Scientist: The target is a DNA-binding protein from Bacillota: MQKIKVCNSLAKIRKSKGYTQIQLSELTGISQQYISSVERGIIVPTIQRAIQLAEVLGECYGNIFYKCIKG

The starting design is an 88-residue minibinder: SLSAAERLAMEKLALASENFYFVQTNPKVSDRNRERFESIYRRVEAAVTSGSASDEELRRLFEEHDPVHEEIVEELMELAAAEEAAAQ

Modelled complex:
């Protein structure tokens, strides 16, 4: 049974840019708990927050947040 | 050619579509919030894809969309915190 879900590479990209969750929180104004919850897959960010994260990380939003198939 | 405003609206719709899929397939979202999110998503989708919505109408719809999503975020984060406490 295939299920599509929203996947994200936020933790991978954040770490590759050298940011802690706290540092990314300070740069975006998004709480560390929010960032942690996104990275853990508990939530997906709102449109505004997804754009803020992408801008600070210098990435297209589709490189961070995308649909994927859970096999 | 598409204006900057039109391109931004299309980018926001793409994000909204992914967020819509997440919400609609997540069993932890309450039925009330799932229905509210679907309602606003469908209005945003229709307005953006019509090509005829004014910049003001699009702005208003996206301003309606994000607060509904933030309520869902709060719901899910509170549930996750409660589940973590119960597991101790």
């Amino acid at each position: 049974m295939q299920k599509i879900k929203v996947c994200n590479s936020l933790a991978k990209i954040r770490k590759s840019k050298g940011y802690t969750q706290i540092q990314l929180s300070e740069l975006t104004g998004i709480s560390q708990q929010y960032i942690s919850s996104v990275e853990r897959g508990i939530i997906v960010p709102t449109i505004q927050r997804a754009i803020q994260l992408a801008e600070v990380l210098g990435e297209c939003y589709g490189n961070i947040f995308y649909k994927c198939i859970k096999g | 050619s598409l204006s900057a405003a039109e391109r931004l609206a299309m980018e926001k719709l793409a994000l909204a579509s992914e967020n819509f899929y997440f919400v609609q397939t997540n069993p932890k979202v309450s039925d009330r919030n799932r229905e509210r999110f679907e309602s606003i998503y469908r209005r945003v989708e229709a307005a953006v894809t019509s090509g005829s919505a004014s910049d003001e109408e699009l702005r208003r719809l996206f301003e309606e969309h994000d607060p509904v999503h933030e309520e869902i975020v709060e719901e899910l984060m509170e549930l996750a915190a409660a589940e973590e406490a119960a597991a101790q």

Where do they meet?

Colleague: Binder helices 1 and 3 cover the target's Gly41–Thr46 loop, helical residues including Arg40, Ile47, Arg49 and Tyr61, and strands carrying Ile4, Val6 and Phe65–Lys67. All structures and outcomes here are computed estimates, not measurements.

Scientist: What is the impact of K12M, F20L and E70D on binding strength?

Colleague: Predicted strength falls sharply, and no reliable pose emerges. Originally, Lys12 rests on target Ile47 and Ile51, Phe20 has no stable contact, and Glu70 pairs with target Arg49. The shorter aspartate might miss that salt bridge, but no replacement is isolated.

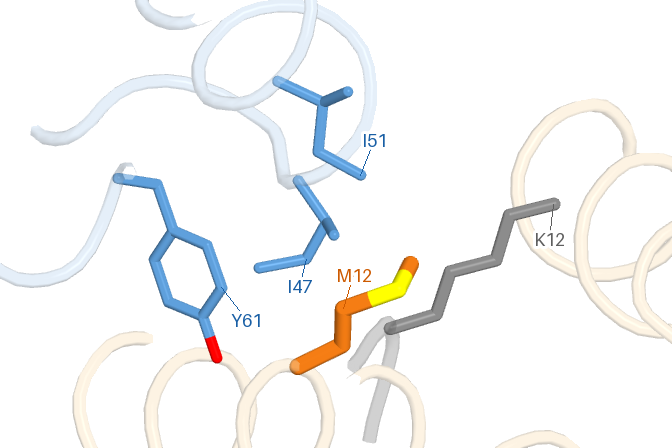
K12M near target Ile47, Ile51 and Tyr61, with the old side chain gray, the new one orange and target residues blue. Only one of the repeated predictions is pictured each time, with dashes for its possible hydrogen bonds; the text goes by what most predictions agree on, which may be fewer bonds.

Scientist: With D66F, would binding suffer?

Colleague: Yes, badly, in the prediction, which yields no convincing pose. Asp66 in helix 3 hydrogen-bonds to the backbone of target Gln48. Phenylalanine cannot, and its ring may be too bulky there.

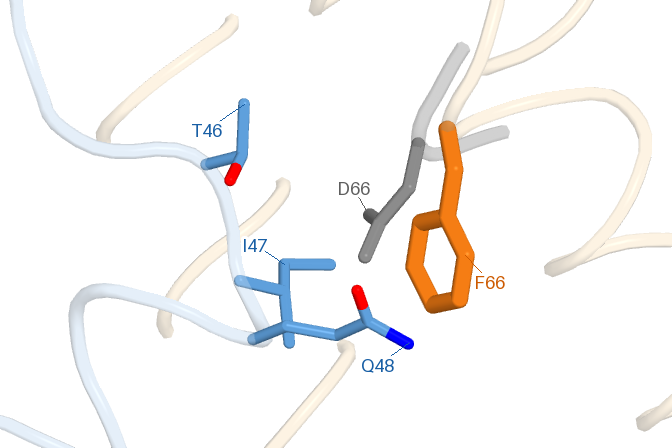
D66F beside target Thr46, Ile47 and Gln48.

Scientist: How does N19Y change affinity?

Colleague: It is predicted to lower it. Like asparagine, Tyr19 touches target Val44 and hydrogen-bonds to the Pro45 backbone, and it also reaches Thr46 and Ile47. However, binder Lys12, Leu15 and Asp66 each lose a contact, suggesting the ring nudges the helices away.

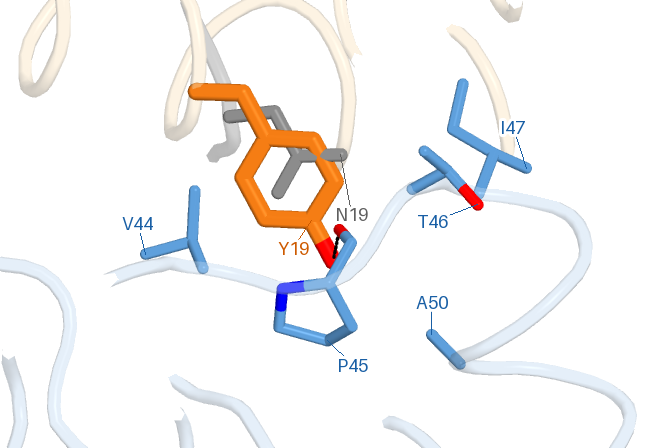
N19Y against target Val44–Ile47.

Scientist: What do L15M and Y21R do to binding strength?

Colleague: Predicted strength increases, making this the baseline. Met15 retains leucine's contacts with target Ile47, Ile51 and Tyr61 but drops Ala50, while Arg21 gives up tyrosine's hold on target Ile4. Binder Asp66 also loses its hydrogen bond. Flexible methionine may suit the hydrophobic patch, but the contacts don't explain the gain.

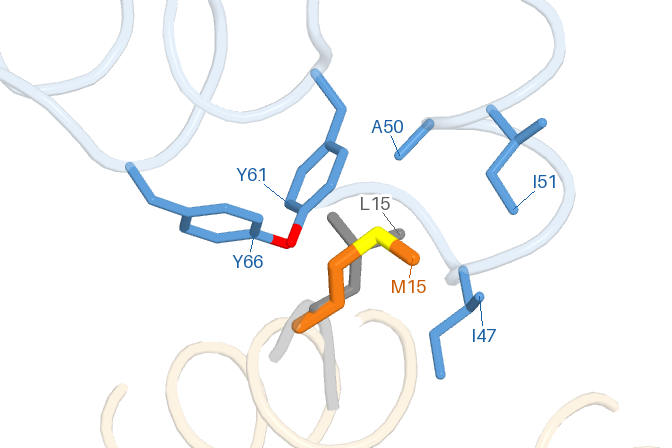
L15M among target Ile47, Ala50, Ile51 and Tyr61.

Scientist: Would binding suffer with H65M, D66E and E70R?

Colleague: Yes, the model predicts a large loss and a different pose. Position 65 leaves target Ile47, Glu66 moves to target Val6, and Arg70 to target Tyr61. Arginine replaces the acid facing target Arg49, so repulsion plausibly contributes.

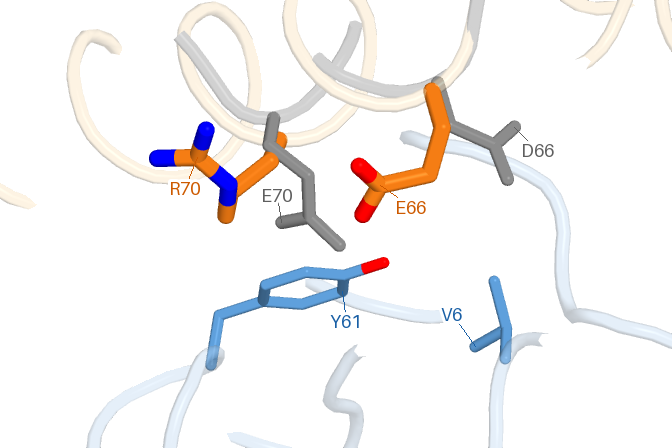
E70R and D66E near target Val6 and Tyr61, with the old binder laid onto the new pose.

Scientist: How does N19Q affect affinity?

Colleague: Predicted affinity is about unchanged, so Asn19 stays. Glutamine preserves the contact with target Val44 and the hydrogen bond to the Pro45 backbone, apparently accommodating its extra methylene.

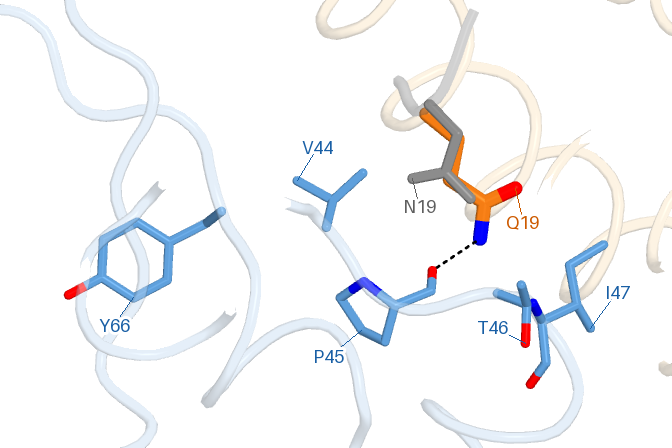
N19Q beside target Val44 and Pro45.

Scientist: What is the impact of E11F, A80L and E84T?

Colleague: Predicted binding weakens greatly, with no dependable pose. In the baseline, Glu11 has a backbone hydrogen bond with target Tyr61, Ala80 touches target Ile42, and Glu84 pairs with target Arg40. Added bulk or lost charge could be responsible.

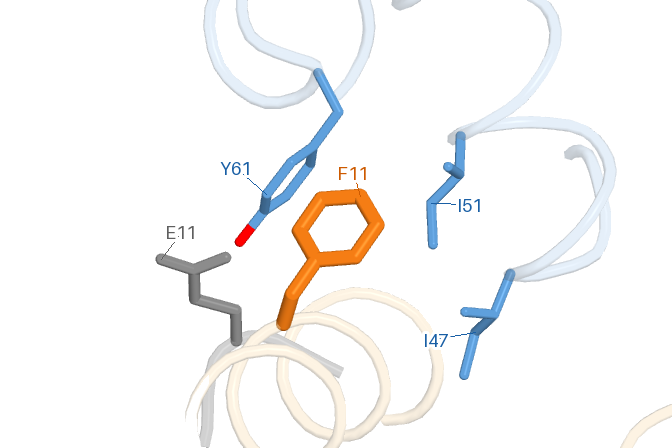
E11F near target Ile47, Ile51 and Tyr61, with the variant laid onto the earlier pose.

Scientist: If E18L were made, would binding suffer?

Colleague: No, it is predicted to improve, and this becomes the baseline. Glu18 only grazes target Tyr66, whereas leucine nestles among Val6, Tyr61, Phe65, Tyr66 and Lys67. That largely hydrophobic surface probably prefers a nonpolar side chain to a buried charge. Binder Arg21 also gains a hydrogen bond to the target Ile4 backbone, and Phe22 a contact with target Val6.

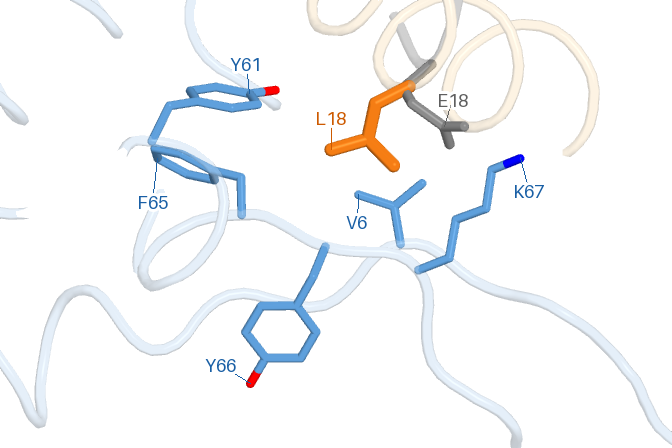
E18L among target Val6, Tyr61, Phe65, Tyr66 and Lys67.

Scientist: How do F22A, F62Y and E84D change affinity?

Colleague: They lower predicted affinity. Ala22 still touches target Val6 and Val44 but loses Ile43. Tyr62 keeps target Ile47, and Asp84 keeps the bridge to target Arg40. The missing ring at 22 is the likeliest cause, though it isn't isolated.

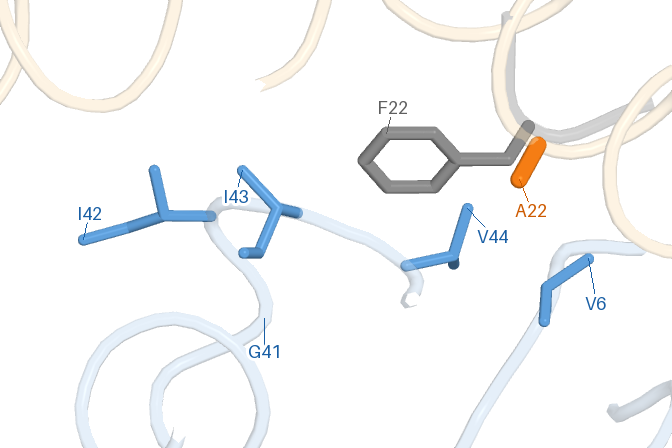
F22A near target Val6, Ile43 and Val44.

Scientist: What do N19Q, Q24E and L58I do to binding strength?

Colleague: Computed strength decreases. Gln19 keeps asparagine's contacts, and positions 24 and 58 stay clear of the target. Binder Asp66 even gains a hydrogen bond to the target Ile47 backbone, so the contacts leave this unexplained.

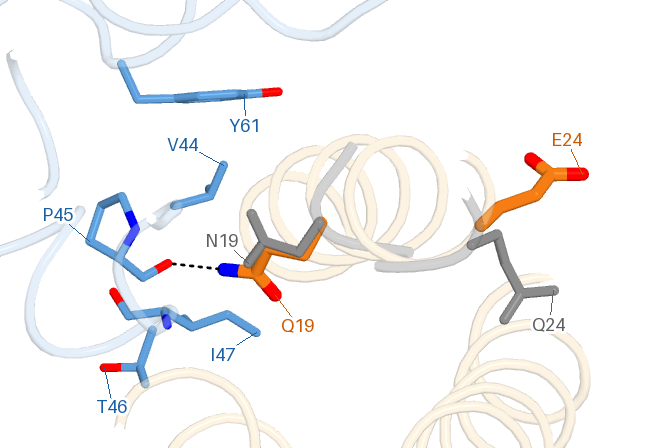
N19Q and Q24E, with target Val44–Ile47 and Tyr61.

Scientist: Would binding suffer with N19Q and Y41H?

Colleague: Yes, according to the prediction. Gln19 again preserves its contacts, and position 41, in helix 2, has no steady ones before or after. Histidine might disturb the binder's own packing, or glutamine might suit this baseline less than the earlier one.

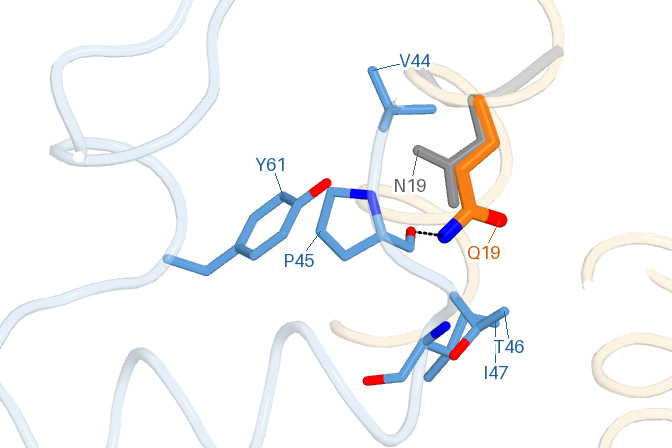
N19Q alongside target Val44–Ile47.

Scientist: How does E35R change affinity?

Colleague: Predicted affinity stays about level, and the baseline stands. Neither side chain at this helix 2 position engages the target, which probably explains why reversing the charge matters little.

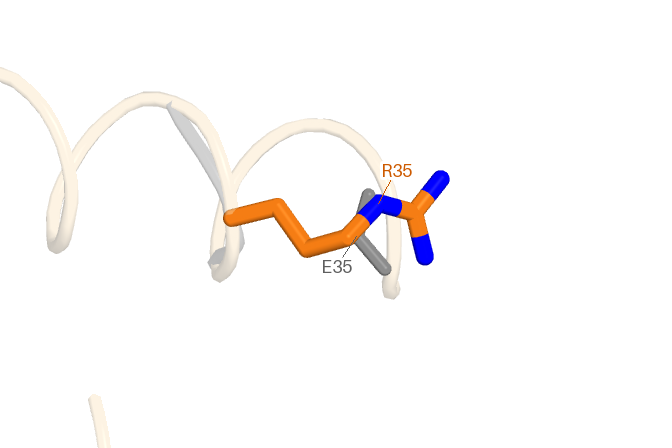
E35R, with no target residue close enough to draw.

Scientist: What is the impact of R21A and E84Y?

Colleague: Modelled strength is essentially unaffected, so neither is kept. Ala21 loses arginine's hold on target Ile4 and merely brushes Val6 and Lys67. Tyr84 loses the bridge to target Arg40. Both interactions look dispensable, unless the replacements offset each other.

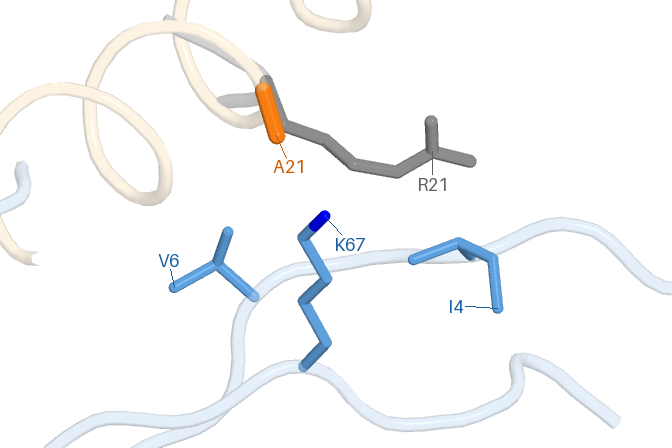
R21A near target Ile4, Val6 and Lys67.

Scientist: With E71D, would binding suffer?

Colleague: No, it is expected to hold steady, leaving the baseline as it is. This helix 3 position keeps its charge, and neither acid makes a lasting target contact.

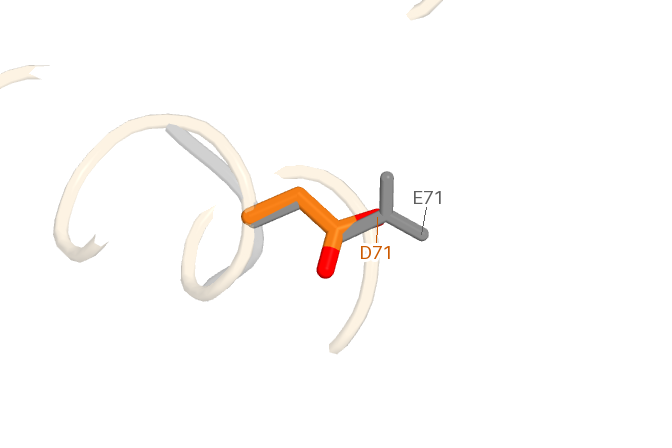
E71D, with no target residue within drawing range.

Scientist: How do A16I and E84G change affinity?

Colleague: Predicted affinity drops steeply. Ile16 presses on target Ile47, which alanine only skims, while binder Phe62 and His65 lose it, suggesting crowding. Gly84 gives up the bridge to target Arg40 and may also loosen the helix.

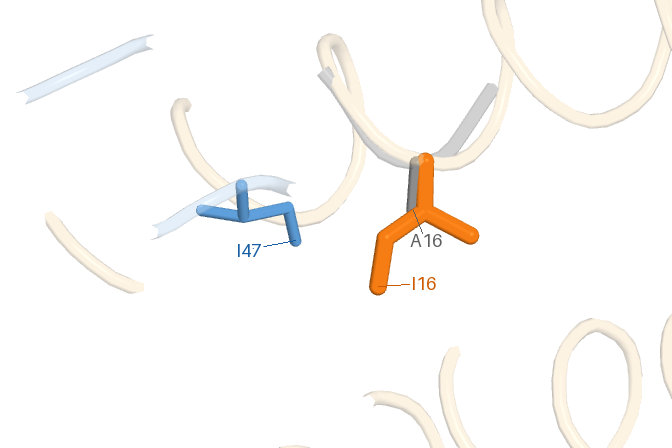
A16I beside target Ile47.

Scientist: What does A80D do to binding strength?

Colleague: Predicted strength barely moves, so the baseline remains. Asp80 keeps alanine's contact with target Ile42 and adds a salt bridge to Arg40. Binder Glu84 already pairs with that arginine, so another acid may add little.

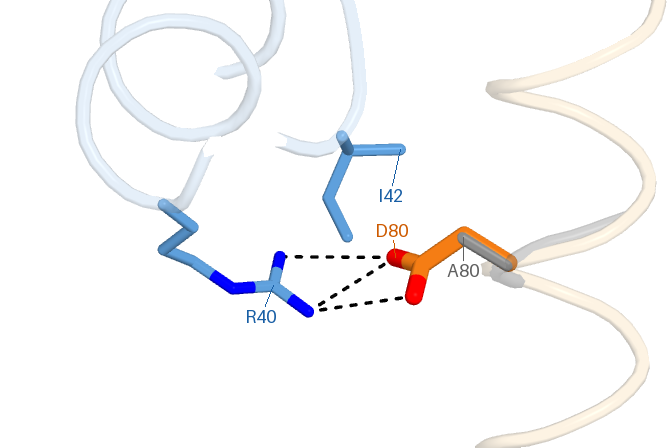
A80D with target Arg40 and Ile42.

Scientist: Would binding suffer with F62V, L76M and E84G?

Colleague: Yes, heavily, by the prediction. Val62 still touches target Ile47, but Met76 only grazes target Ile43, which leucine sits against, and Gly84 loses target Arg40. Binder Lys12 and Arg21 lose contacts too, although Asp66 gains some. Looser hydrophobic packing and a helix-weakening glycine are both plausible causes.

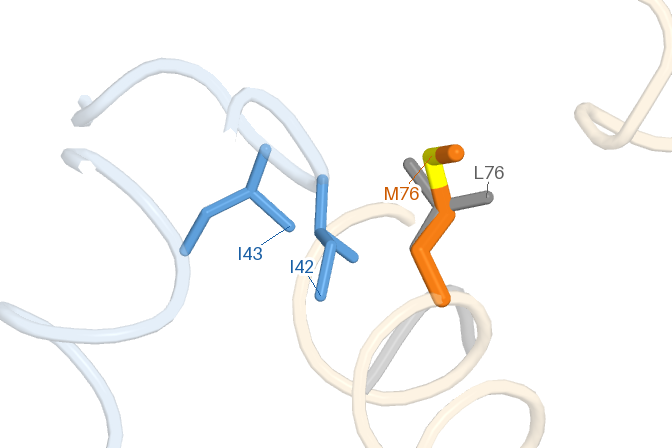
L76M near target Ile42 and Ile43.

Scientist: How do K12A, L18I and R21Y change affinity?

Colleague: They lower predicted affinity greatly. Ala12 nearly loses target Ile47, and Ile18 misses target Tyr61 and Phe65, perhaps because it branches closer to the backbone than leucine. Tyr21 keeps target Ile4 and trades Val6 for Lys5 and Lys67. The contacts point toward 12 and 18 without separating them.

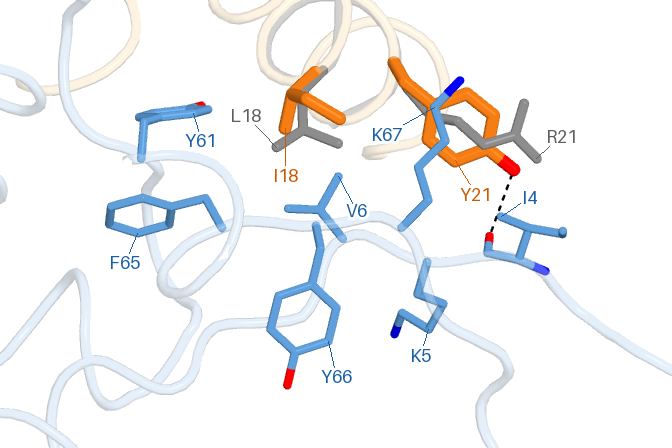
L18I and R21Y near target Ile4–Val6, Tyr61 and Phe65–Lys67.

Scientist: What is the impact of E11R, R21F and A80D?

Colleague: Predicted strength increases, giving a new baseline. Phe21 gives up arginine's hydrogen bond but spreads across target Ile4, Lys5, Val6 and Lys67. Asp80 bridges to target Arg40, and position 11 has no steady contact either way. Since A80D alone changes little, the ring is a reasonable explanation, though Arg11 or the combination could contribute.

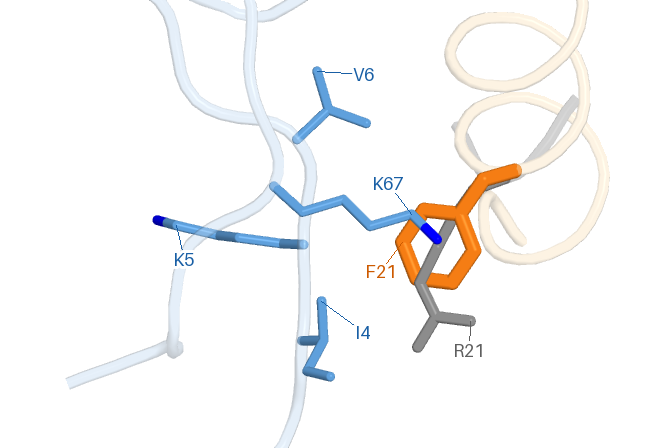
R21F against target Ile4, Lys5, Val6 and Lys67.

Scientist: Which design comes out best?

Colleague: That one, carrying E11R, L15M, E18L, Y21F and A80D relative to the start. It has a confidently modelled interface and far stronger predicted binding: SLSAAERLAMRKLAMASLNFFFVQTNPKVSDRNRERFESIYRRVEAAVTSGSASDEELRRLFEEHDPVHEEIVEELMELDAAEEAAAQ

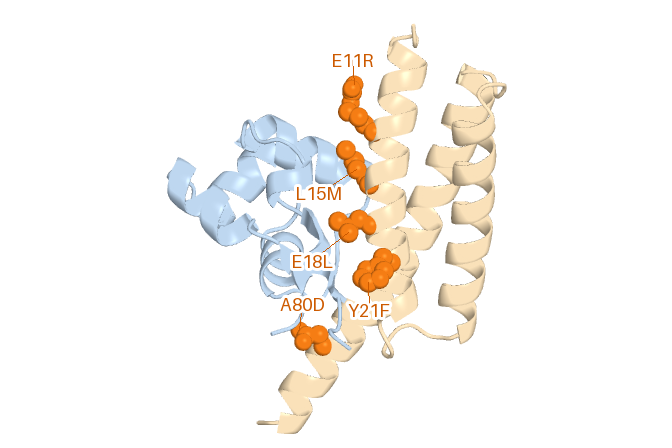
The final complex, with the target pale blue, the binder pale orange and side chains that differ from the start as orange spheres.

Scientist: So what does this target want from a binder?

Colleague: The predictions favor well-fitted hydrophobic side chains along helix 1. The clearest case is Leu18, against target Val6, Tyr61, Phe65 and Tyr66. With less certainty, they favor Met15 and the long Lys12 at target Ile47 and Ile51, Phe21 across the strands, and Phe22 reaching target Ile43. Position 19 suits a modest amide that hydrogen-bonds to the target Pro45 backbone.

On helix 3, the favored design keeps Phe62 and His65 on target Ile47, and His69 hydrogen-bonded to the target Val44 backbone. Val73, Leu76 and Met77 cover target Ile43, while acids at 70 and 80 face target Arg49 and Arg40. Positions 69, 73 and 77 are never varied, so their preferences are unknown.

The predictions argue against tyrosine at 19 and phenylalanine at 66. From combined replacements only, they also caution against bulk at 16, smaller residues at 12 or 22, isoleucine at 18, arginine at 70 and glycine at 84.